# Mutating a nanobody against ribosomal protein eL22

The target is large ribosomal subunit protein eL22 from Galendromus occidentalis.

Target sequence: MAAAKPARKPVKKTKKGVSGTGKKVGGKKGQLKYFVDCAHPVEDGIMKVSEFEAFLNSRIKVNNKTNNLGKDIVVSREKNKILITSNIAFSKRYLKYLTKKYLKKAGVRDWLRVVATTKDAFELVYYKVPNEDEGEEEEGNE

Starting nanobody, numbered sequentially: QVQLQESGGGLVQAGGSLRLSCAASGNIRSLNFMGWYRQAPGKEREFVAAILYSGSAQYADSVKGRFTISRDNAKNTVYLQMNSLKPEDTAVYYCASDGPKYWGQGTQVTVSS

This is the structural model for those sequences.
């Protein structure tokens, strides 16, 4: 069990986390990889990892268009972890945004917080206390 | 340290009802997640229902419409009302809390046909 993290600095979610990523890093050496560990909620039956995978495939925008992943972004699954592999710019913050959107769509947003575990990974964990902040900073200061 | 104590299990005929209770005690700070899991002989433990401090509830598909979870936050107690019971519901029912991190000892529910 990792120590609970206090809320950090979230930013406006409608900006950088939603737009297409544009061209930036290409080739194998600059490939980005991110993980979302869904083991806990999936093992408990609260969430289906296959539905989350399908959501990501349909909702990730490339050049401001959904369903436009091509060869640039691959969403895959290793057991109950989601792996995002990208040859173009793709931010960890955008992955967090989409993960939260999925949790809302699935009706479990108030159940699960999205916690950064490493620079390249998130984990879905249950809120331990009723009024605990989400696992990351709020993105807007407004 | 948190202790969970289940009660209310027993033998009931198919179509009948039972109400399970689970009281939390010990070093309680504030419990958000409280829920029920069950394990039938030869099967893995499976999720049944859970409820947050706020009252938000989730159910396994196999029990939706038949089971209702509720909680009394003042007593740190969660309840599972089980209606229209089927032989397939026969299992040891476990209360779980905090993630879940804490588990009760289990209470047997047997549904005879």
């Amino acid at each position: 069990m990792a120590a609970a993290k206090p809320a950090r600095k979230p930013v406006k979610k409608t900006k950088k986390g939603v737009s297409g990523t544009g061209k930036k890093v290409g080739g194998k050496k600059g490939q980005l990889k991110y993980f979302v560990d869904c083991a806990h909620p999936v093992e408990d039956g609260i969430m289906k990892v296959s539905e989350f995978e399908a959501f990501l495939n349909s909702r990730i925008k490339v050049n401001n268009k959904t369903n436009n992943l091509g060869k640039d972004i691959v969403v895959s699954r290793e057991k109950n972890k989601i792996l995002i592999t990208s040859n173009i710019a793709f931010s960890k913050r955008y992955l967090k945004y989409l993960t939260k959107k999925y949790l809302k769509k699935a009706g479990v947003r108030d159940w699960l917080r999205v916690v950064a575990t490493t620079k390249d990974a998130f984990e879905l964990v249950y809120y331990k206390v009723p009024n605990e902040d989400e696992g990351e900073e709020e993105e807007g200061n407004e | 340290q948190v202790q969970l104590q289940e009660s209310g299990g027993g033998l009931v005929q198919a179509g009948g009802s039972l109400r399970l209770s689970c009281a939390a005690s010990g070093n309680i700070r504030s419990l958000n997640f409280m829920g029920w899991y069950r394990q039938a002989p030869g099967k893995e433990r499976e999720f049944v229902a859970a409820i947050l401090y706020s009252g938000s509830a989730q159910y396994a598909d196999s029990v939706k419409g038949r089971f209702t979870i509720s909680r009394d936050n003042a007593k740190n107690t969660v309840y599972l009302q089980m209606n229209s019971l089927k032989p397939e519901d026969t299992a040891v029912y476990y209360c779980a809390s905090d993630g879940p991190k804490y588990w009760g000892q289990g209470t047997q529910v047997t549904v005879s046909s």

Every structure and binding outcome here is a prediction, with no experimental measurement behind it.

## Round 1: A50->G + S56->I

In the starting design, our first parent, CDR2 residue A50 rests against target W111, while S56 hydrogen-bonds to target D110 and W111. What A50->G + S56->I produces is much weaker predicted binding.

No reliable pose emerges. Losing either a packing methyl or a bonding hydroxyl could be responsible. The parent stays.

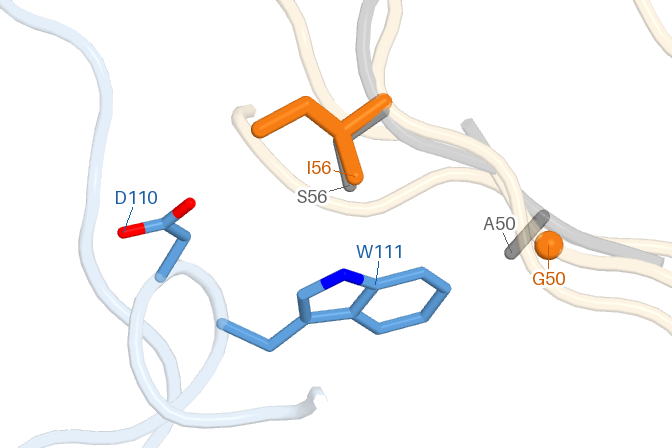
A50->G + S56->I beside target D110 and W111, with old side chains gray, new ones orange and target residues blue. Throughout, dashed lines are the polar contacts of just the one model drawn; the discussion ignores those that don't recur across predictions.

## Round 2: F33->Y + Q58->N

The binder's F33, in CDR1, contacts target W111 and Y126. Its Q58, in CDR2, touches target W111 and hydrogen-bonds to the backbone of G107. Introducing F33->Y + Q58->N sharply lowers predicted affinity.

The binder cannot be placed confidently. An added hydroxyl and a shortened amide arrive together, so this round cannot assign blame. Both are dropped.

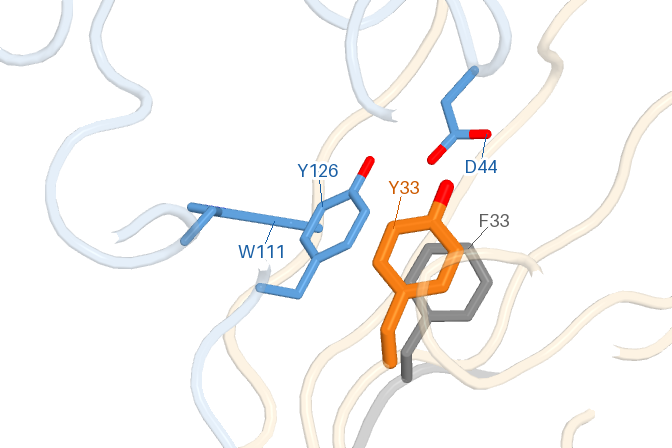
F33->Y beside target D44, W111 and Y126.

## Round 3: Q58->W + D98->Y

Aromatic rings replace the binder's Q58, which meets target G107 and W111, and its CDR3 residue D98, which grazes target K128. With this pair, the binder is predicted to bind more loosely.

The pose is uncertain. Tryptophan may be a poor substitute for glutamine's slender amide, though the tyrosine could also contribute. Neither is kept.

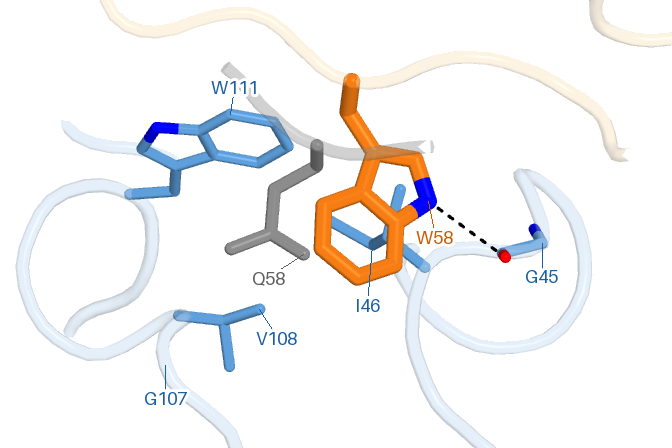
Q58->W among target G45, I46, G107, V108 and W111.

## Round 4: N32->D

CDR1 residue N32 hydrogen-bonds to the backbone of target Y127, pairs backbone to backbone with K128 and touches V129. N32->D produces far weaker computed binding.

There is no dependable pose. Aspartate keeps asparagine's shape but trades a hydrogen-bond donor for a negative charge, which probably suits this target loop poorly. N32 stays.

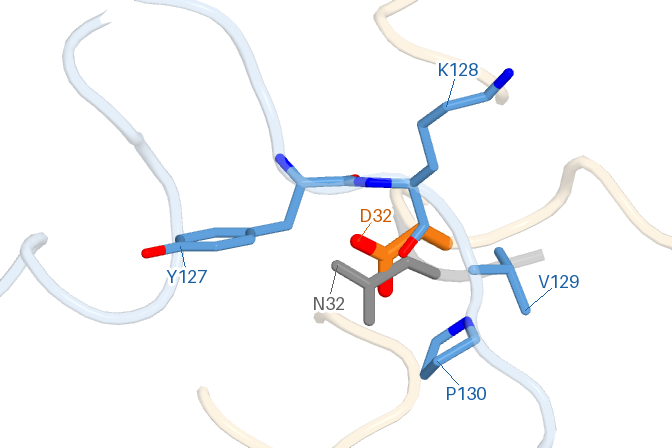
N32->D beside target Y127, K128, V129 and P130.

## Round 5: A50->F

Here the binder's A50, whose methyl meets target W111, becomes phenylalanine. Introducing the ring greatly lowers modelled affinity.

No convincing complex forms. Aromatic rings can stack well on tryptophan, but this position probably lacks the room. The parent keeps alanine.

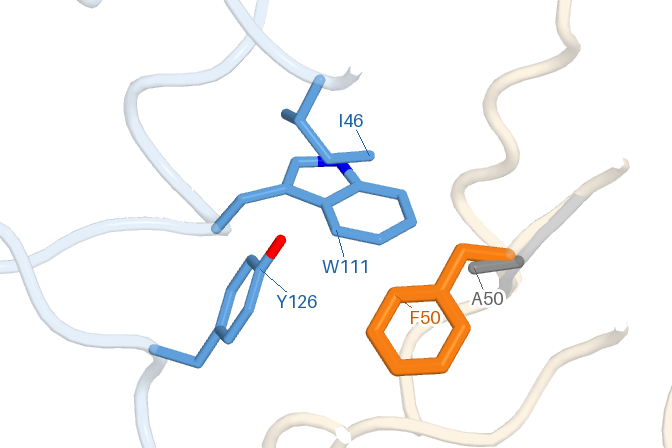
A50->F laid onto the parent's pose, with target I46, W111 and Y126.

## Round 6: F33->S

Serine replaces the binder's F33, which lies against target W111 and Y126. This variant is expected to bind much more loosely.

Its placement is unresolved, but a small polar side chain presumably cannot cover two aromatic residues as a phenyl ring does. F33 remains.

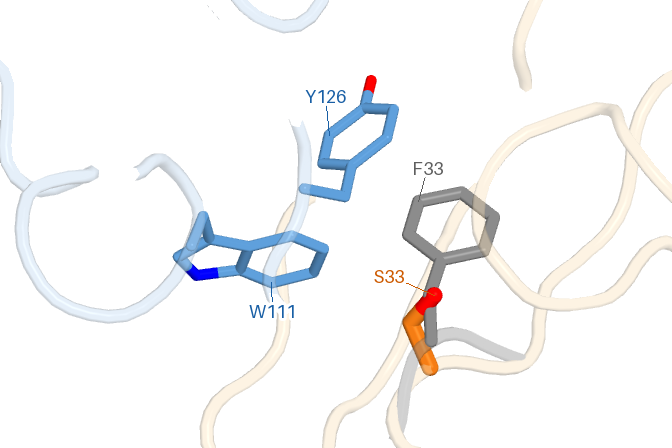
F33->S laid onto the parent's pose, with target W111 and Y126.

## Round 7: N32->Y + L52->N

The binder's N32 engages the target loop from Y127 to V129, and its CDR2 residue L52 leans on target D110 and W111. What N32->Y + L52->N produces is tighter predicted binding.

Y32 lies along target Y126, Y127 and K128 without the old hydrogen bonds, and N52 touches target W111. Around target D44, binder F33 gains contact, F47 loses it, and Y37 shifts its hydrogen bond to the backbone. Broader aromatic packing or a more polar neighbour for target D110 could explain the gain. The double mutant becomes the parent.

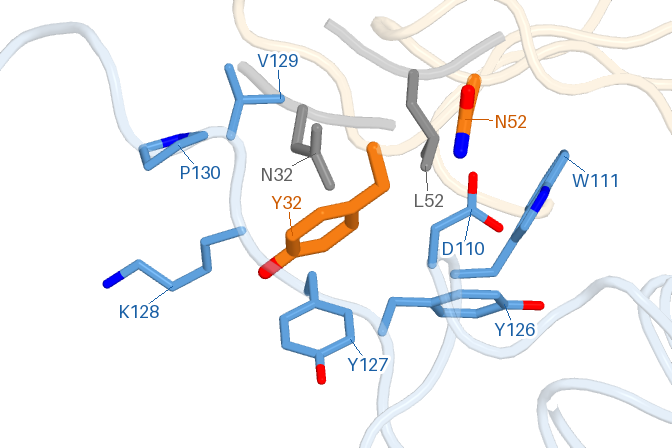
N32->Y + L52->N with target D110, W111 and Y126 through P130.

## Round 8: F33->Y

In the new parent, F33 touches target D44, I46, W111 and Y126. Introducing F33->Y alone leaves predicted affinity about the same.

Y33 hydrogen-bonds to target D44 and keeps the other contacts except I46, which binder Q58 picks up. The new bond may only repay the cost of stripping water from the hydroxyl. This tolerance casts suspicion on Q58->N in round 2, although the parent differed. F33 is retained.

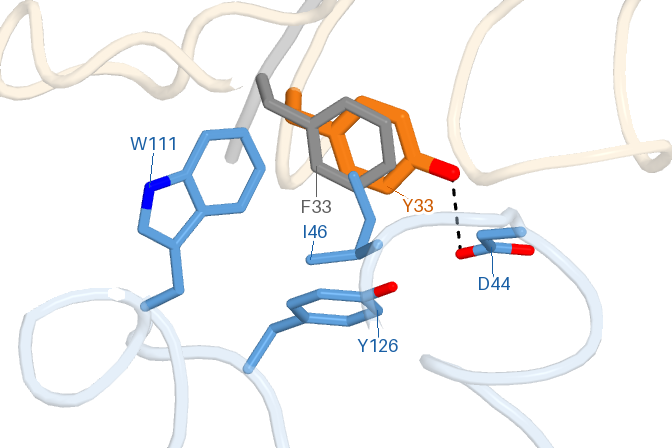
F33->Y among target D44, I46, W111 and Y126.

## Round 9: S54->E

CDR2 residue S54 only brushes target D110. With S54->E, the binder is modelled to bind much like its parent.

E54 puts a negative charge near target D110, and binder S56 and Q58 lose hydrogen bonds to target W111 and G107, respectively. Meanwhile, binder R29 gains a salt bridge to target E134 and a backbone bond to V129. These changes may cancel out. The parent stays.

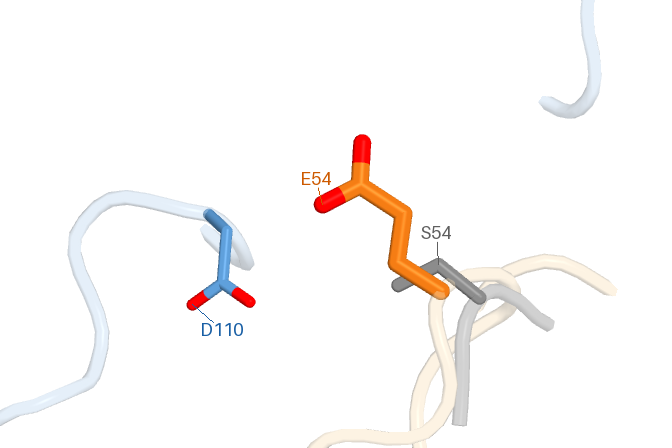
S54->E beside target D110.

## Round 10: A50->S

Serine adds a hydroxyl to the binder's A50, still seated against target W111. The result is much weaker computed binding.

No trustworthy pose is found. Since serine is small, the likely problem is a polar group in a snug, nonpolar space. The mutation is discarded.

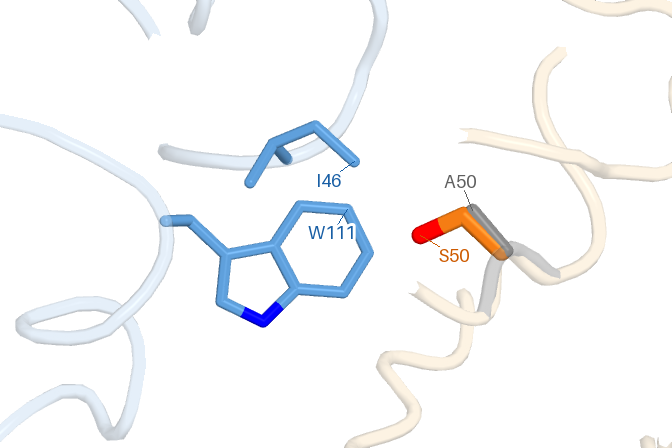
A50->S laid onto the parent's pose, with target I46 and W111.

## Round 11: N52->L + Y53->W

In CDR2, N52 touches target W111 and Y53 touches target V129. Introducing N52->L + Y53->W lowers predicted affinity.

The restored leucine contacts target D110 and W111, while W53 meets target P130 instead of V129. Leucine may suit the acidic D110 less well than asparagine does, but the pair does not isolate that effect. The parent is unchanged.

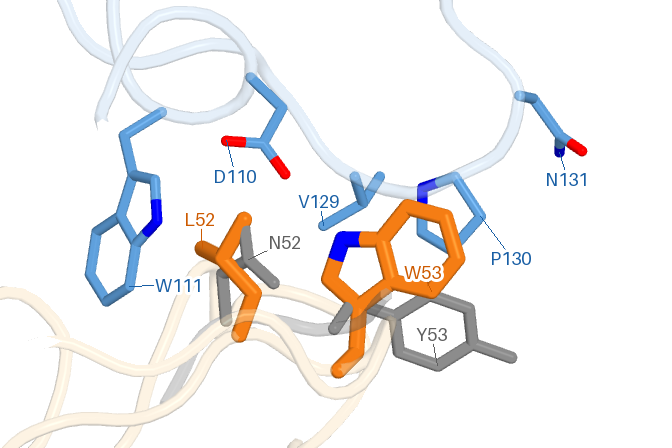
N52->L + Y53->W with target D110, W111, V129, P130 and N131.

## Round 12: D98->T

The parent's D98 has no consistent contact with the target. With threonine in its place, the binder is predicted to bind more tightly.

T98 only skims target D44 and Y126, but binder K101 gains a salt bridge with target D44. Removing the carboxylate plausibly eases repulsion from D44 and frees the lysine to pair with it. A residue can thus matter with little direct contact. T98 joins the parent.

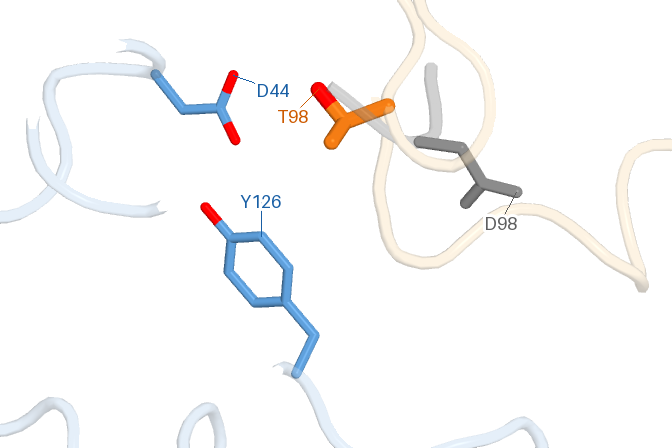
D98->T beside target D44 and Y126.

## Round 13: Y53->W

The binder's Y53 now rests on target V129 and P130. What Y53->W produces on its own is tighter modelled binding.

W53 keeps both partners, and its larger ring may cover their nonpolar surfaces better. Binder Y32 also trades target Y126 for W111, V129 and a hydrogen bond to the D110 backbone, while binder S56 loses its bond to target W111. This suggests that N52->L was the liability in round 11, though that parent lacked T98. W53 is carried forward.

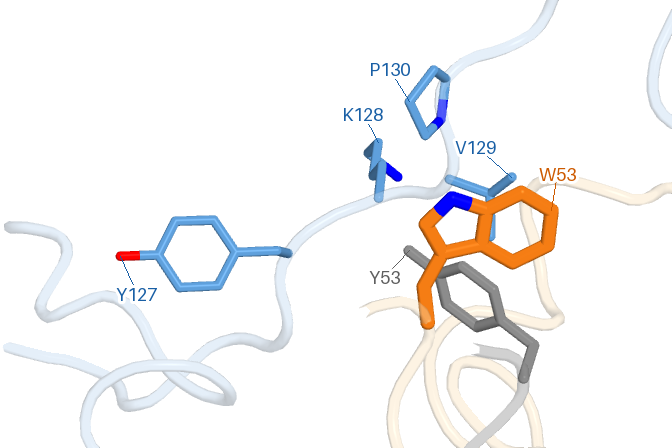
Y53->W beside target Y127, K128, V129 and P130.

## Round 14: A50->V

Valine adds two methyl groups where the binder's A50 meets target W111. Introducing it lowers expected affinity steeply.

V50 still touches target W111, but binder Y32 loses that contact and its bond to target D110, returning to Y126. Binder F33 loses target I46. Even modest nonpolar bulk seems to disturb the surrounding fit, so alanine stays.

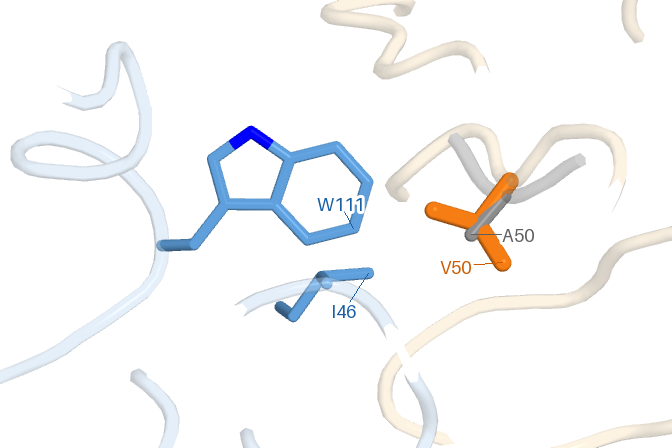
A50->V beside target I46 and W111.

## Round 15: N52->D

In this parent, N52 hydrogen-bonds to both the backbone and side chain of target D110 and touches W111. With N52->D, the binder is predicted to hold the target far more loosely.

The model gives no settled pose. Aspartate lacks the amide's donor group and would face another acid, so lost bonds and repulsion are likely causes. N52 is kept.

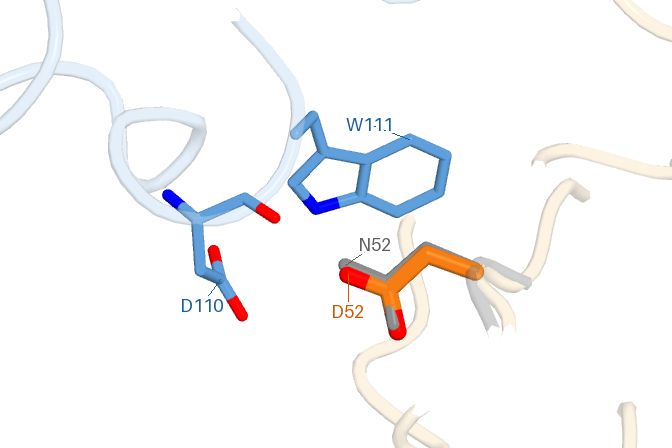
N52->D laid onto the parent's pose, with target D110 and W111.

## Round 16: Q58->N

The binder's Q58 contacts target I46, V108 and W111 and hydrogen-bonds to the G107 backbone. Shortening it to asparagine produces much weaker predicted binding.

N58 keeps target I46 and W111 but loses G107 and V108. Binder Y32 also loses its hold on target D110, W111 and V129, although binder S56 regains its bond to W111. The amide probably falls one methylene short, which would also fit round 2. The parent stands.

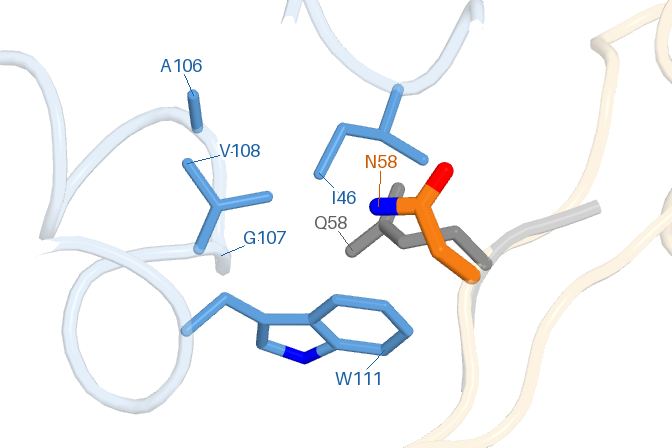
Q58->N among target I46, A106, G107, V108 and W111.

## The resulting design and what the target wants

The best design comes from round 13 and carries N32->Y + L52->N + Y53->W + D98->T. It is predicted to bind far better than the start, with a confidently modelled interface.

Final sequence: QVQLQESGGGLVQAGGSLRLSCAASGNIRSLYFMGWYRQAPGKEREFVAAINWSGSAQYADSVKGRFTISRDNAKNTVYLQMNSLKPEDTAVYYCASTGPKYWGQGTQVTVSS

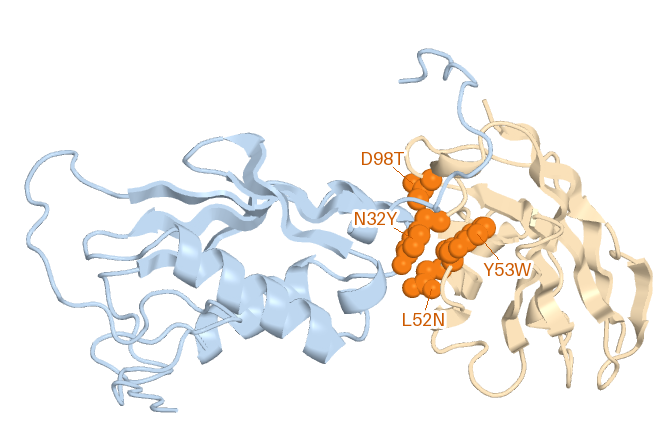
The whole final complex, with the target pale blue, the binder pale orange and side chains that differ from the start as orange spheres.

The predictions favor a close fit around target W111, with alanine at binder position 50 and phenylalanine or tyrosine at 33. Beside this core, they favor neutral hydrogen-bonding groups: binder N52 and S56 for target D110, and Q58 for the backbone of target G107.

Along the target's Y127 to P130 loop, the preferred binder residues are aromatic: W53 and Y32, although the latter was only introduced together with N52. Near target D44, the models favor neutral T98, which hydrogen-bonds to it in the final complex, and positive K101. Framework residues Y37 and F47 cover target D44 to I46 but were never varied.

The predictions argue against extra bulk or polarity at binder position 50, losing the ring at 33, shortening the amide at 58, and aspartate at 32, 52 or 98. Negative charge is tolerated at the peripheral position 54, so its cost appears to depend on where it sits.